The target is a MazF family transcriptional regulator from Polyporales.

Target sequence: MSAPLALNHDENVYLTVTITSSSPFAVNPAALVVHPSLTHLGMVGQLRDVQLLSVPRESWPRLQGEVLSALNALDGVRRVDVQDPPRMRAKRGGDEL

Starting minibinder sequence: LRRLIRAFREYIEDPRSFNNGIREAINLFNQLVSAIRSGSSRDRIDELAFLLRIIVSLFGDERRQSRLKRRRFRRELRRYLRENYGL

The predicted pose of the binder on its target:
């Protein structure tokens, strides 16, 4: 089902990849999945040139370097940004919830 | 809610910064406010706010005043979401 994006910051690190409009990724953004840990989630809002990807959070500290290197090496990728907000893992136990 | 809307309005008030990213930020912010007012689910609010924060962080005038207004808006959004949705 193409349901709305269900975010899980506890389990995923989110990345945005900004591509040039002339790149092959503008036609086939799923091709941005150049590492086994990446999942393509779709475009950010209505912006075709900003694609949202995720990486499992448990793997991120170990894989960060190679994932970012693989994405930045792609022709037509202008920038890669990590959209990792401050994680409130401790929130589980003593938070103002 | 009024404080958040005011902060967003001040963030977008400089027409020299207008671009497709700002247009999309306006679209997403309007959807967020509509979702809040209509009592949409916490997951829907989280999704809209996350996408909005991405757009705001990626697009914007690099002038100092614009960066300060962007930072203030992001702070107000974070505060509002935390206080009202536990996000």
């Amino acid at each position: 089902m193409s349901a709305p994006l269900a975010l899980n910051h506890d389990e995923n690190v989110y990345l945005t990849v900004t591509i040039t409009s002339s790149s092959p990724f503008a036609v086939n953004p799923a091709a941005l999945v150049v590492h086994p840990s990446l999942t393509h989630l779709g475009m950010v809002g209505q912006l075709r040139d900003v694609q949202l990807l995720s990486v499992p959070r448990e793997s991120w500290p170990r894989l960060q370097g190679e994932v970012l290197s693989a994405l930045n090496a792609l022709d037509g990728v202008r920038r890669v940004d990590v959209q990792d907000p401050p994680r409130m893992r401790a929130k589980r136990g003593g938070d103002e919830l | 809610l009024r404080r958040l809307i005011r902060a967003f309005r001040e963030y977008i008030e400089d027409p020299r910064s207008f671009n497709n990213g700002i247009r999309e930020a306006i679209n997403l912010f309007n959807q967020l406010v509509s979702a809040i007012r209509s009592g949409s689910s916490r997951d829907r609010i989280d999704e809209l706010a996350f996408l909005l924060r991405i757009i705001v962080s990626l697009f914007g005038d690099e002038r100092r005043q614009s960066r300060l207004k962007r930072r203030r808006f992001r702070r107000e959004l974070r505060r509002y979401l935390r206080e009202n949705y536990g996000l």

All the structures and effects that follow are a model's predictions, and none has been verified by experiment.

We begin with D14E+L51Q. On the binder, D14 lies in a loop with no steady target contact, while L51, in helix 3, rests against target V44. The pair is predicted to improve binding and becomes the parent sequence, the one we build on. The pose shifts, and Q51 keeps the V44 contact while adding a hydrogen bond to the backbone of target G45. E14 stays off the interface. An amide can make a bond that leucine cannot, which may explain the gain, although the two replacements are not tested separately.

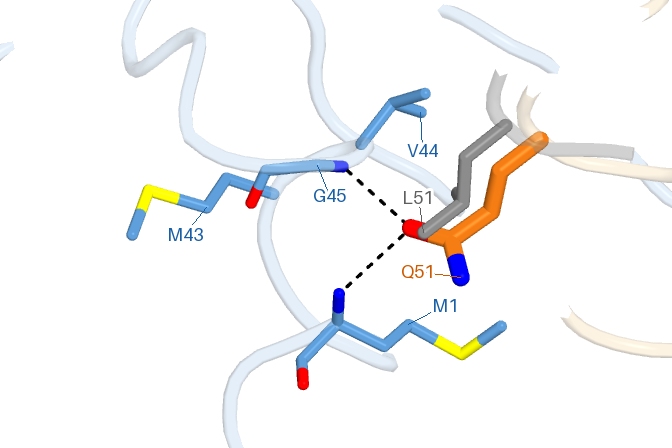
Binder L51Q, with the old side chain in gray, the new one in orange, and target M1, M43, V44 and G45 in blue. Only one of the repeated predictions is pictured each time, with dashes for its possible hydrogen bonds; a bond that most other predictions lack is treated as absent in the text.

The next step is E47D+L58Y, both in helix 3. Binder E47 only grazes target P4 and L7, and L58 sits against the target's strand residues V50 and R79. This is computed to be strongly unfavorable, so the parent sequence stays. D47 settles against target P4 and L5, while Y58 keeps R79 but loses V50. Perhaps the tyrosine ring fits poorly where leucine meets valine, but the aspartate may share the blame.

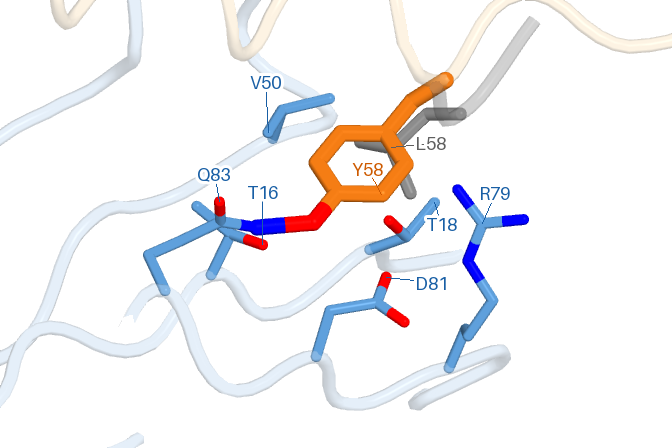
Binder L58Y among target T16, T18, V50, R79, D81 and Q83.

Now consider R53E+R71L, which replaces binder arginines in helices 3 and 4, neither in steady contact with the target. Predicted binding is about the same, and we keep neither replacement. The new side chains also make no lasting contact, which probably explains why even a charge reversal is tolerated.

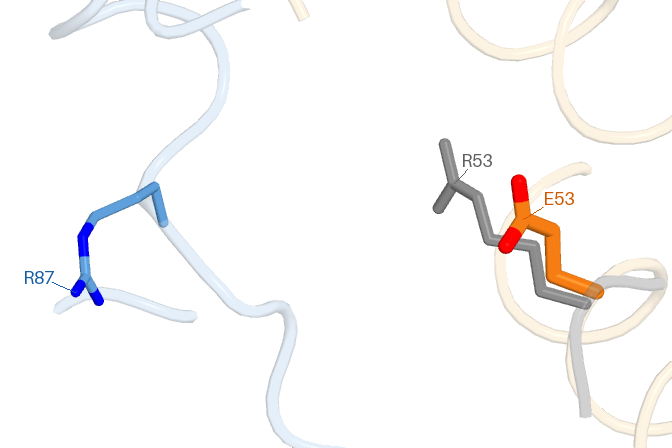
Binder R53E, shown with target R87.

L87E changes the binder's C-terminal residue, a loop leucine with no regular partner on the target. By the model, this variant is less likely to bind, and it is set aside. The glutamate finds no partner either, so the contacts do not explain the loss.

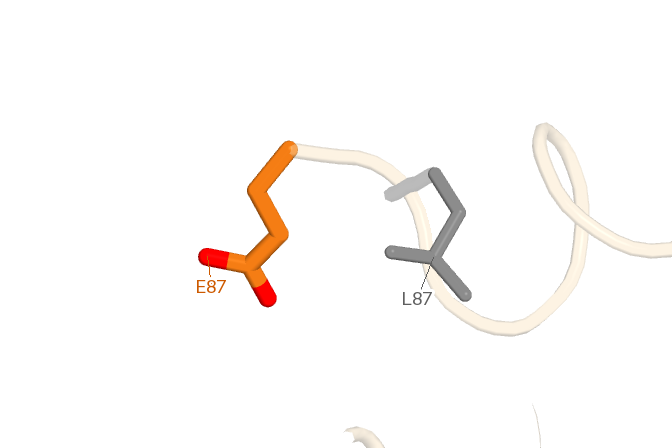
L87E with the old binder laid onto the new pose, and no target residue near enough to draw.

With R78W we return to helix 4, at a binder arginine that does not engage the target. Expected affinity hardly moves, and the parent sequence stands. The tryptophan does reach P86 in a target loop, so an added contact need not bring a predicted gain.

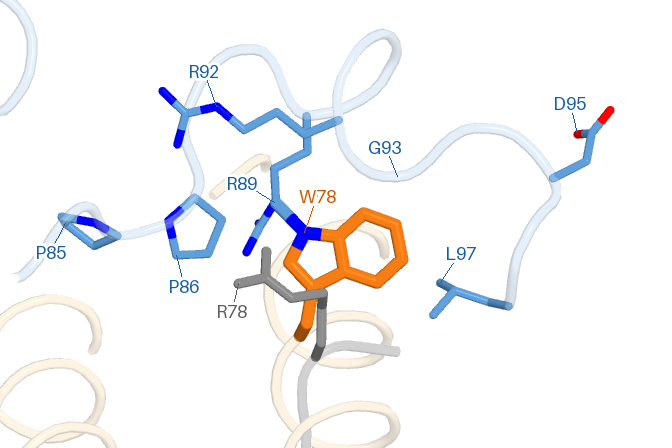
Binder R78W with target residues including P85, P86 and R89.

In helix 3, D46E lengthens a binder side chain that just brushes target L7 and H9. The replacement is computed to be neutral and is not kept. E46 lies more fully against L7, but binder F50 loses touch with H9, and these changes may offset each other.

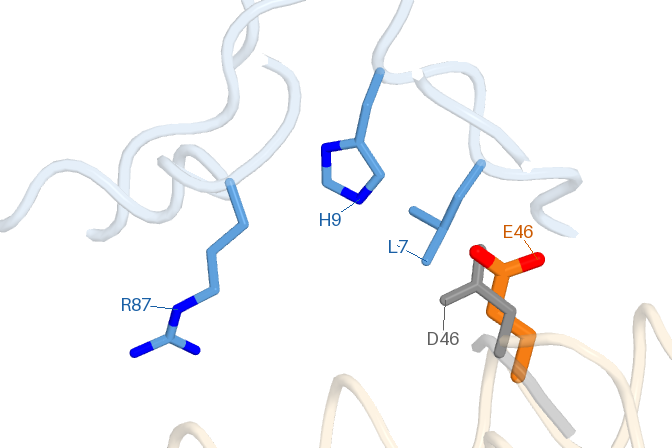
Binder D46E alongside target L7, H9 and R87.

Further along that helix comes I55M, where the binder's isoleucine nestles against target V44 and L47. This is expected to reduce affinity, so isoleucine stays. Methionine touches the same residues, but the pose shifts and binder L58 loses target R79. The branched, more rigid isoleucine may seat the helix against this hydrophobic loop better than a long, flexible chain does.

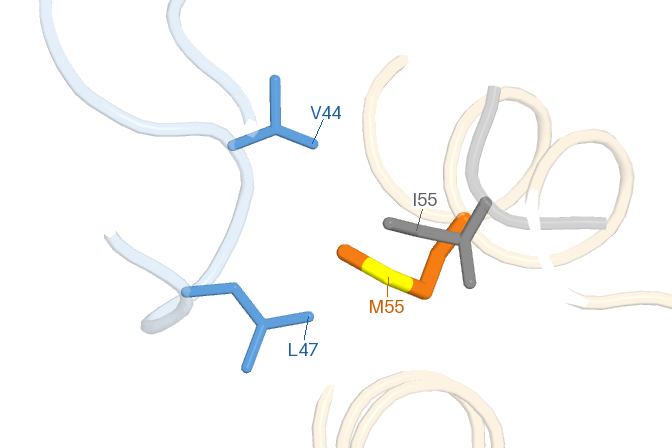
Binder I55M next to target V44 and L47.

Next we take R71L alone, at the helix 4 arginine that has no steady target contact. The binder is about as likely to bind as before, by the model, and the parent sequence is unchanged. Leucine also stays out of the interface. This suggests that the earlier R53E+R71L result was not hiding two opposing effects.

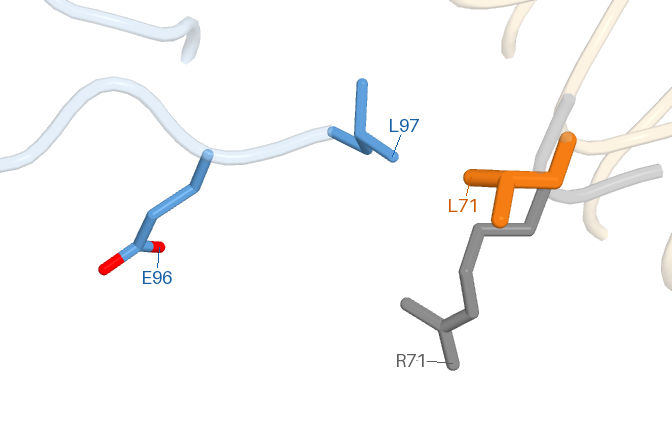
Binder R71L, shown with target E96 and L97.

E47L revisits the helix 3 glutamate that lightly touches target P4 and L7. This step is computed to be favorable, and it joins the parent sequence. The binder's new leucine packs against target L7, and a nonpolar side chain plausibly suits that neighbor better than a carboxylate, which is costly to shield from water. Meanwhile, binder Q51 loses its hydrogen bond to target G45, so the predicted gain comes without that bond.

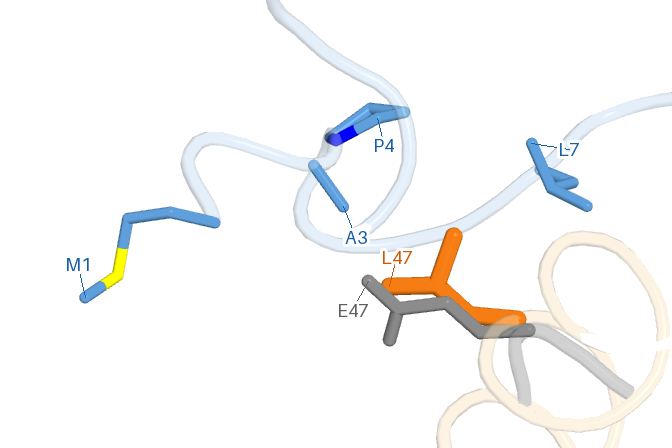
Binder E47L with target M1, A3, P4 and L7.

I54V trims a carbon from a helix 3 residue that lies against target T16, V44 and Q83. No appreciable change in binding is predicted, and we retain isoleucine. Valine keeps all of those partners, so a slightly smaller branched side chain appears to be enough here.

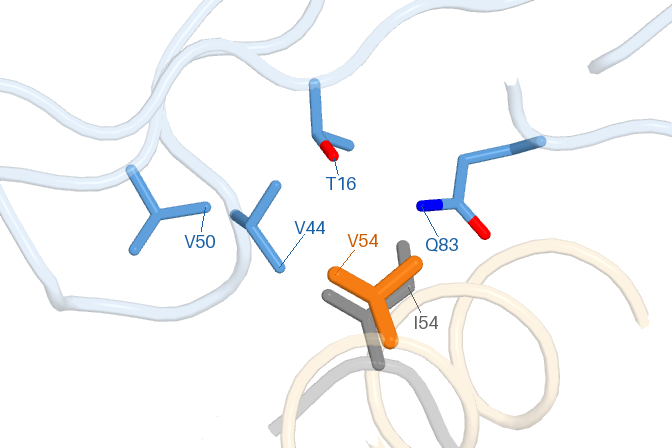
Binder I54V amid target T16, V44, V50 and Q83.

The following step is L58N+R74E. Binder L58 contacts target V50 and R79, whereas R74, in helix 4, has no steady partner. Together they are predicted to impair binding, and both are dropped. N58 hydrogen-bonds to R79 and binder Q51 regains its bond to target G45, but the packing against V50 is gone. E74 makes no contact. Both tyrosine and asparagine at position 58 lose V50, which suggests that this hydrophobic contact matters, though each comes with a second replacement.

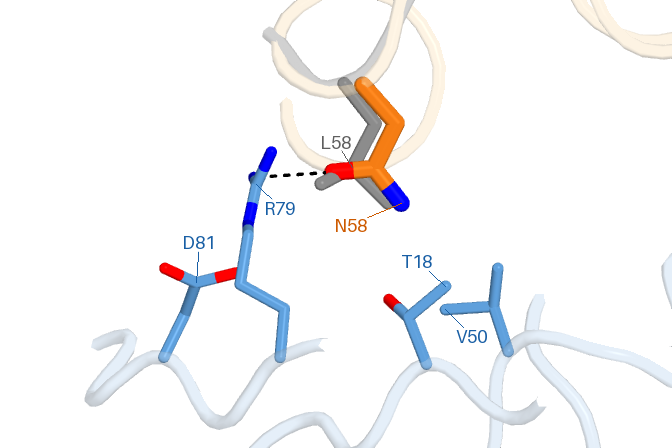
Binder L58N with target T18, V50, R79 and D81.

E62K reverses a charge in the binder loop after helix 3, where the glutamate has no steady target contact. Affinity is expected to stay much the same, and the replacement is left out. The lysine is also clear of the target, presumably too distant to matter.

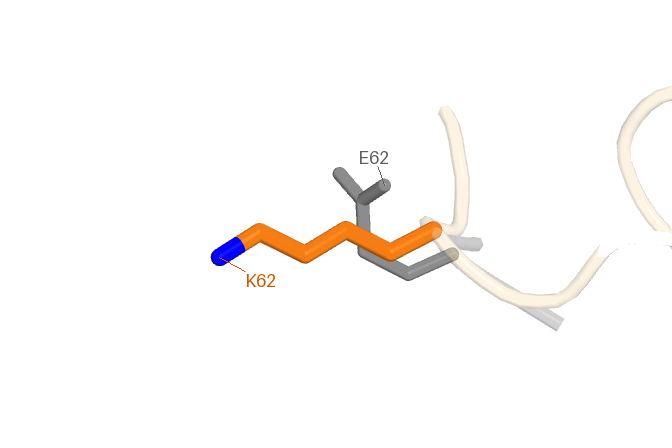
Binder E62K, with no target residue close enough to be drawn.

R82E makes the opposite charge swap, at a helix 4 arginine that likewise lacks a target partner. The computed effect is negligible, so we carry on with the same parent sequence. Glutamate forms no contact either, consistent with a position outside the interface.

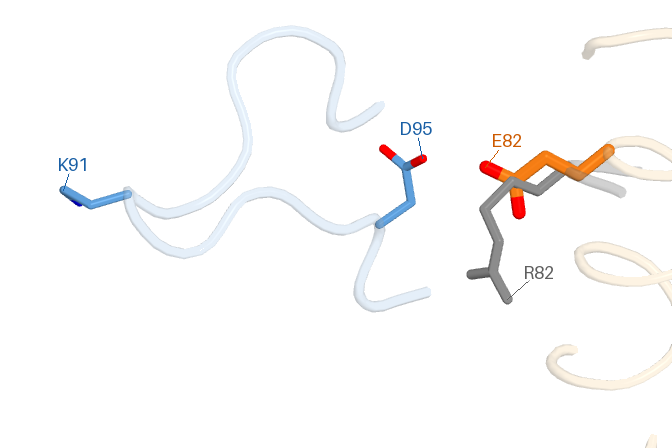
Binder R82E, shown with target K91 and D95.

Now take F50S+R78H. In helix 3, the ring of binder F50 touches target L7, H9, Y14 and Q83, while R78 makes no steady contact. This pair is expected to reduce affinity sharply and is discarded. Serine retains only L7, and H78 stays unengaged. The pose shifts: binder L58 picks up target D81, but binder D43, L47 and Q51 lose target A6, L7 and V44, respectively. The likeliest reading is that a small polar residue cannot anchor the helix as the ring does, although F50S is not tested alone.

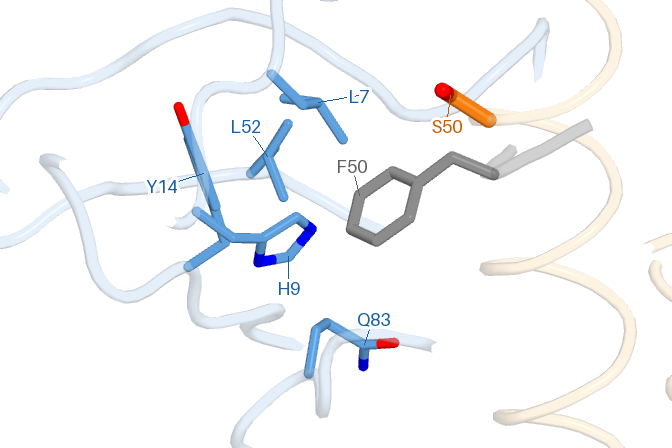
Binder F50S among target L7, H9, Y14, L52 and Q83.

F50L+R82M replaces that same phenylalanine, with the same partners, along with the noncontacting arginine at binder position 82. Predicted binding is essentially unchanged, and the parent sequence remains. L50 touches target L7, L52 and Q83, giving up H9 and Y14. Binder D46 gains contact with target L7, and M82 has no partner. Set beside serine, leucine suggests that position 50 needs hydrophobic bulk more than an aromatic ring.

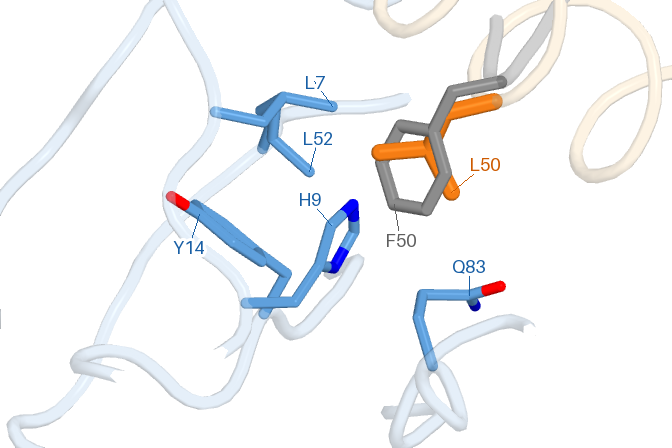
Binder F50L among target L7, H9, Y14, L52 and Q83.

Early in helix 3, D43E extends a binder aspartate that rests on target A6. This is computed to be neither favorable nor unfavorable, and it is not adopted. Glutamate keeps the same charge and the same partner, which may be why little changes. Binder L28 also gains a contact with target G45, to no evident benefit.

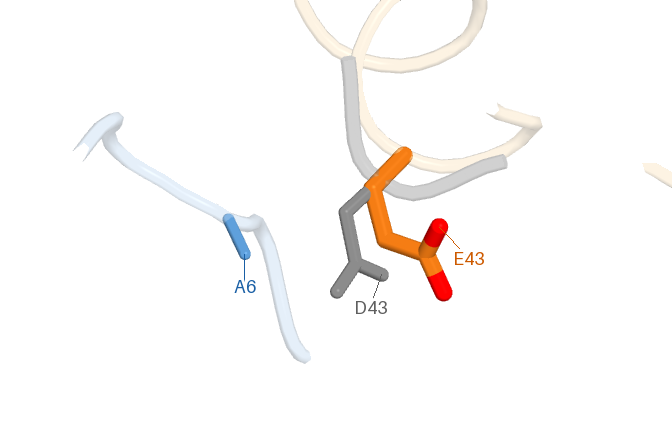
Binder D43E beside target A6.

With I54G we come back to the binder isoleucine that meets target T16, V44 and Q83. The model makes this variant far less likely to bind, so I54 is retained. Glycine manages only a glancing contact with Q83, and binder F59 loses target L47. Since valine is tolerated here, removing the whole side chain probably leaves a gap in the interface, and glycine may also loosen the helix.

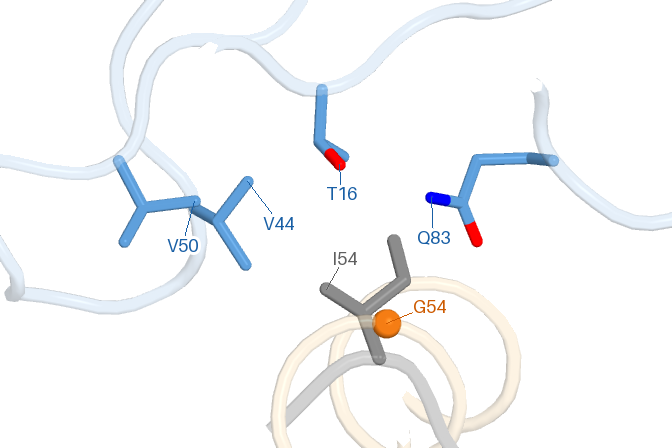
Binder I54G amid target T16, V44, V50 and Q83.

Next door, R53Y replaces the helix 3 arginine that has no steady hold on the target. It is expected to enhance affinity and is carried into the parent sequence. The pose shifts, and the tyrosine lies against target P85. Aromatic rings often pack well on proline, which could explain why tyrosine helps where glutamate, tried alongside R71L, makes no contact and no apparent difference.

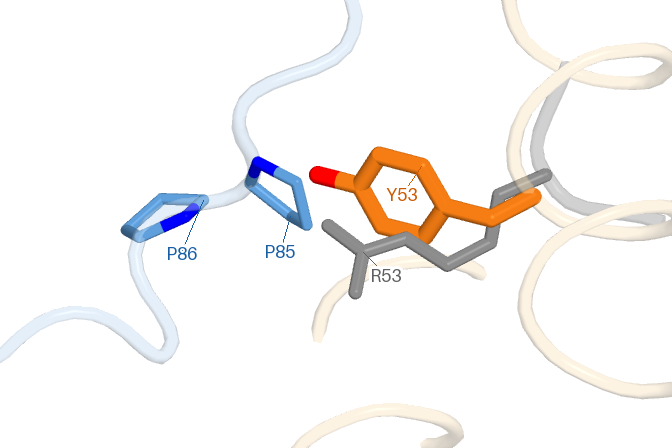
Binder R53Y with target P85 and P86.

That gives us the best design of the series, D14E+E47L+L51Q+R53Y. By the model, it is far more likely to bind than the starting design, and its interface is predicted with confidence.

Final sequence: LRRLIRAFREYIEEPRSFNNGIREAINLFNQLVSAIRSGSSRDRIDLLAFQLYIIVSLFGDERRQSRLKRRRFRRELRRYLRENYGL

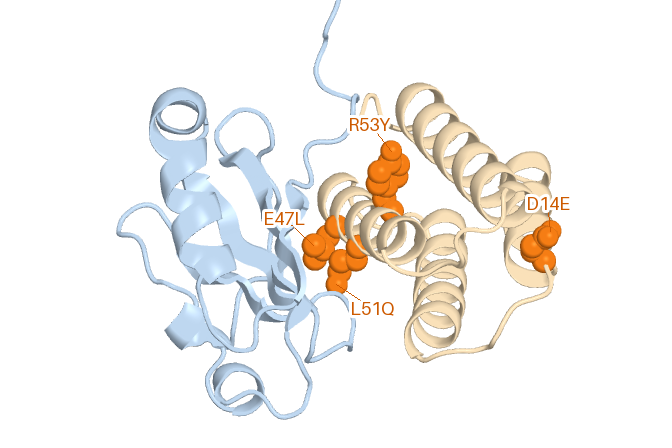
The whole final complex, with the target in pale blue, the binder in pale orange, and side chains that differ from the start as orange spheres.

So what does this target want from a binder? The predictions favor a helix whose hydrophobic face covers the target's strands and neighboring loops, carried by binder positions 50, 54, 55 and 58. Position 50 takes a bulky nonpolar residue, phenylalanine or leucine, against target L7 and Q83. Position 54 takes isoleucine or valine against target T16, V44 and Q83. Isoleucine is preferred to methionine at 55, facing target V44 and L47, and leucine appears best of those tried at 58, facing target V50. Binder F59 extends this patch, and binder E24 hydrogen-bonds to the backbone of target Q46, though neither is varied here.

Around that core, the predictions favor leucine at binder position 47, against target L5 and L7, and tyrosine at 53, against target P85. Glutamine at 51 fits beside target V44, though its benefit is seen only together with D14E. They argue against glycine at 54 and, from paired replacements, against serine at 50 and tyrosine or asparagine at 58. Charge changes away from the interface mostly do little for predicted binding, but glutamate at the binder's C-terminus is one to avoid.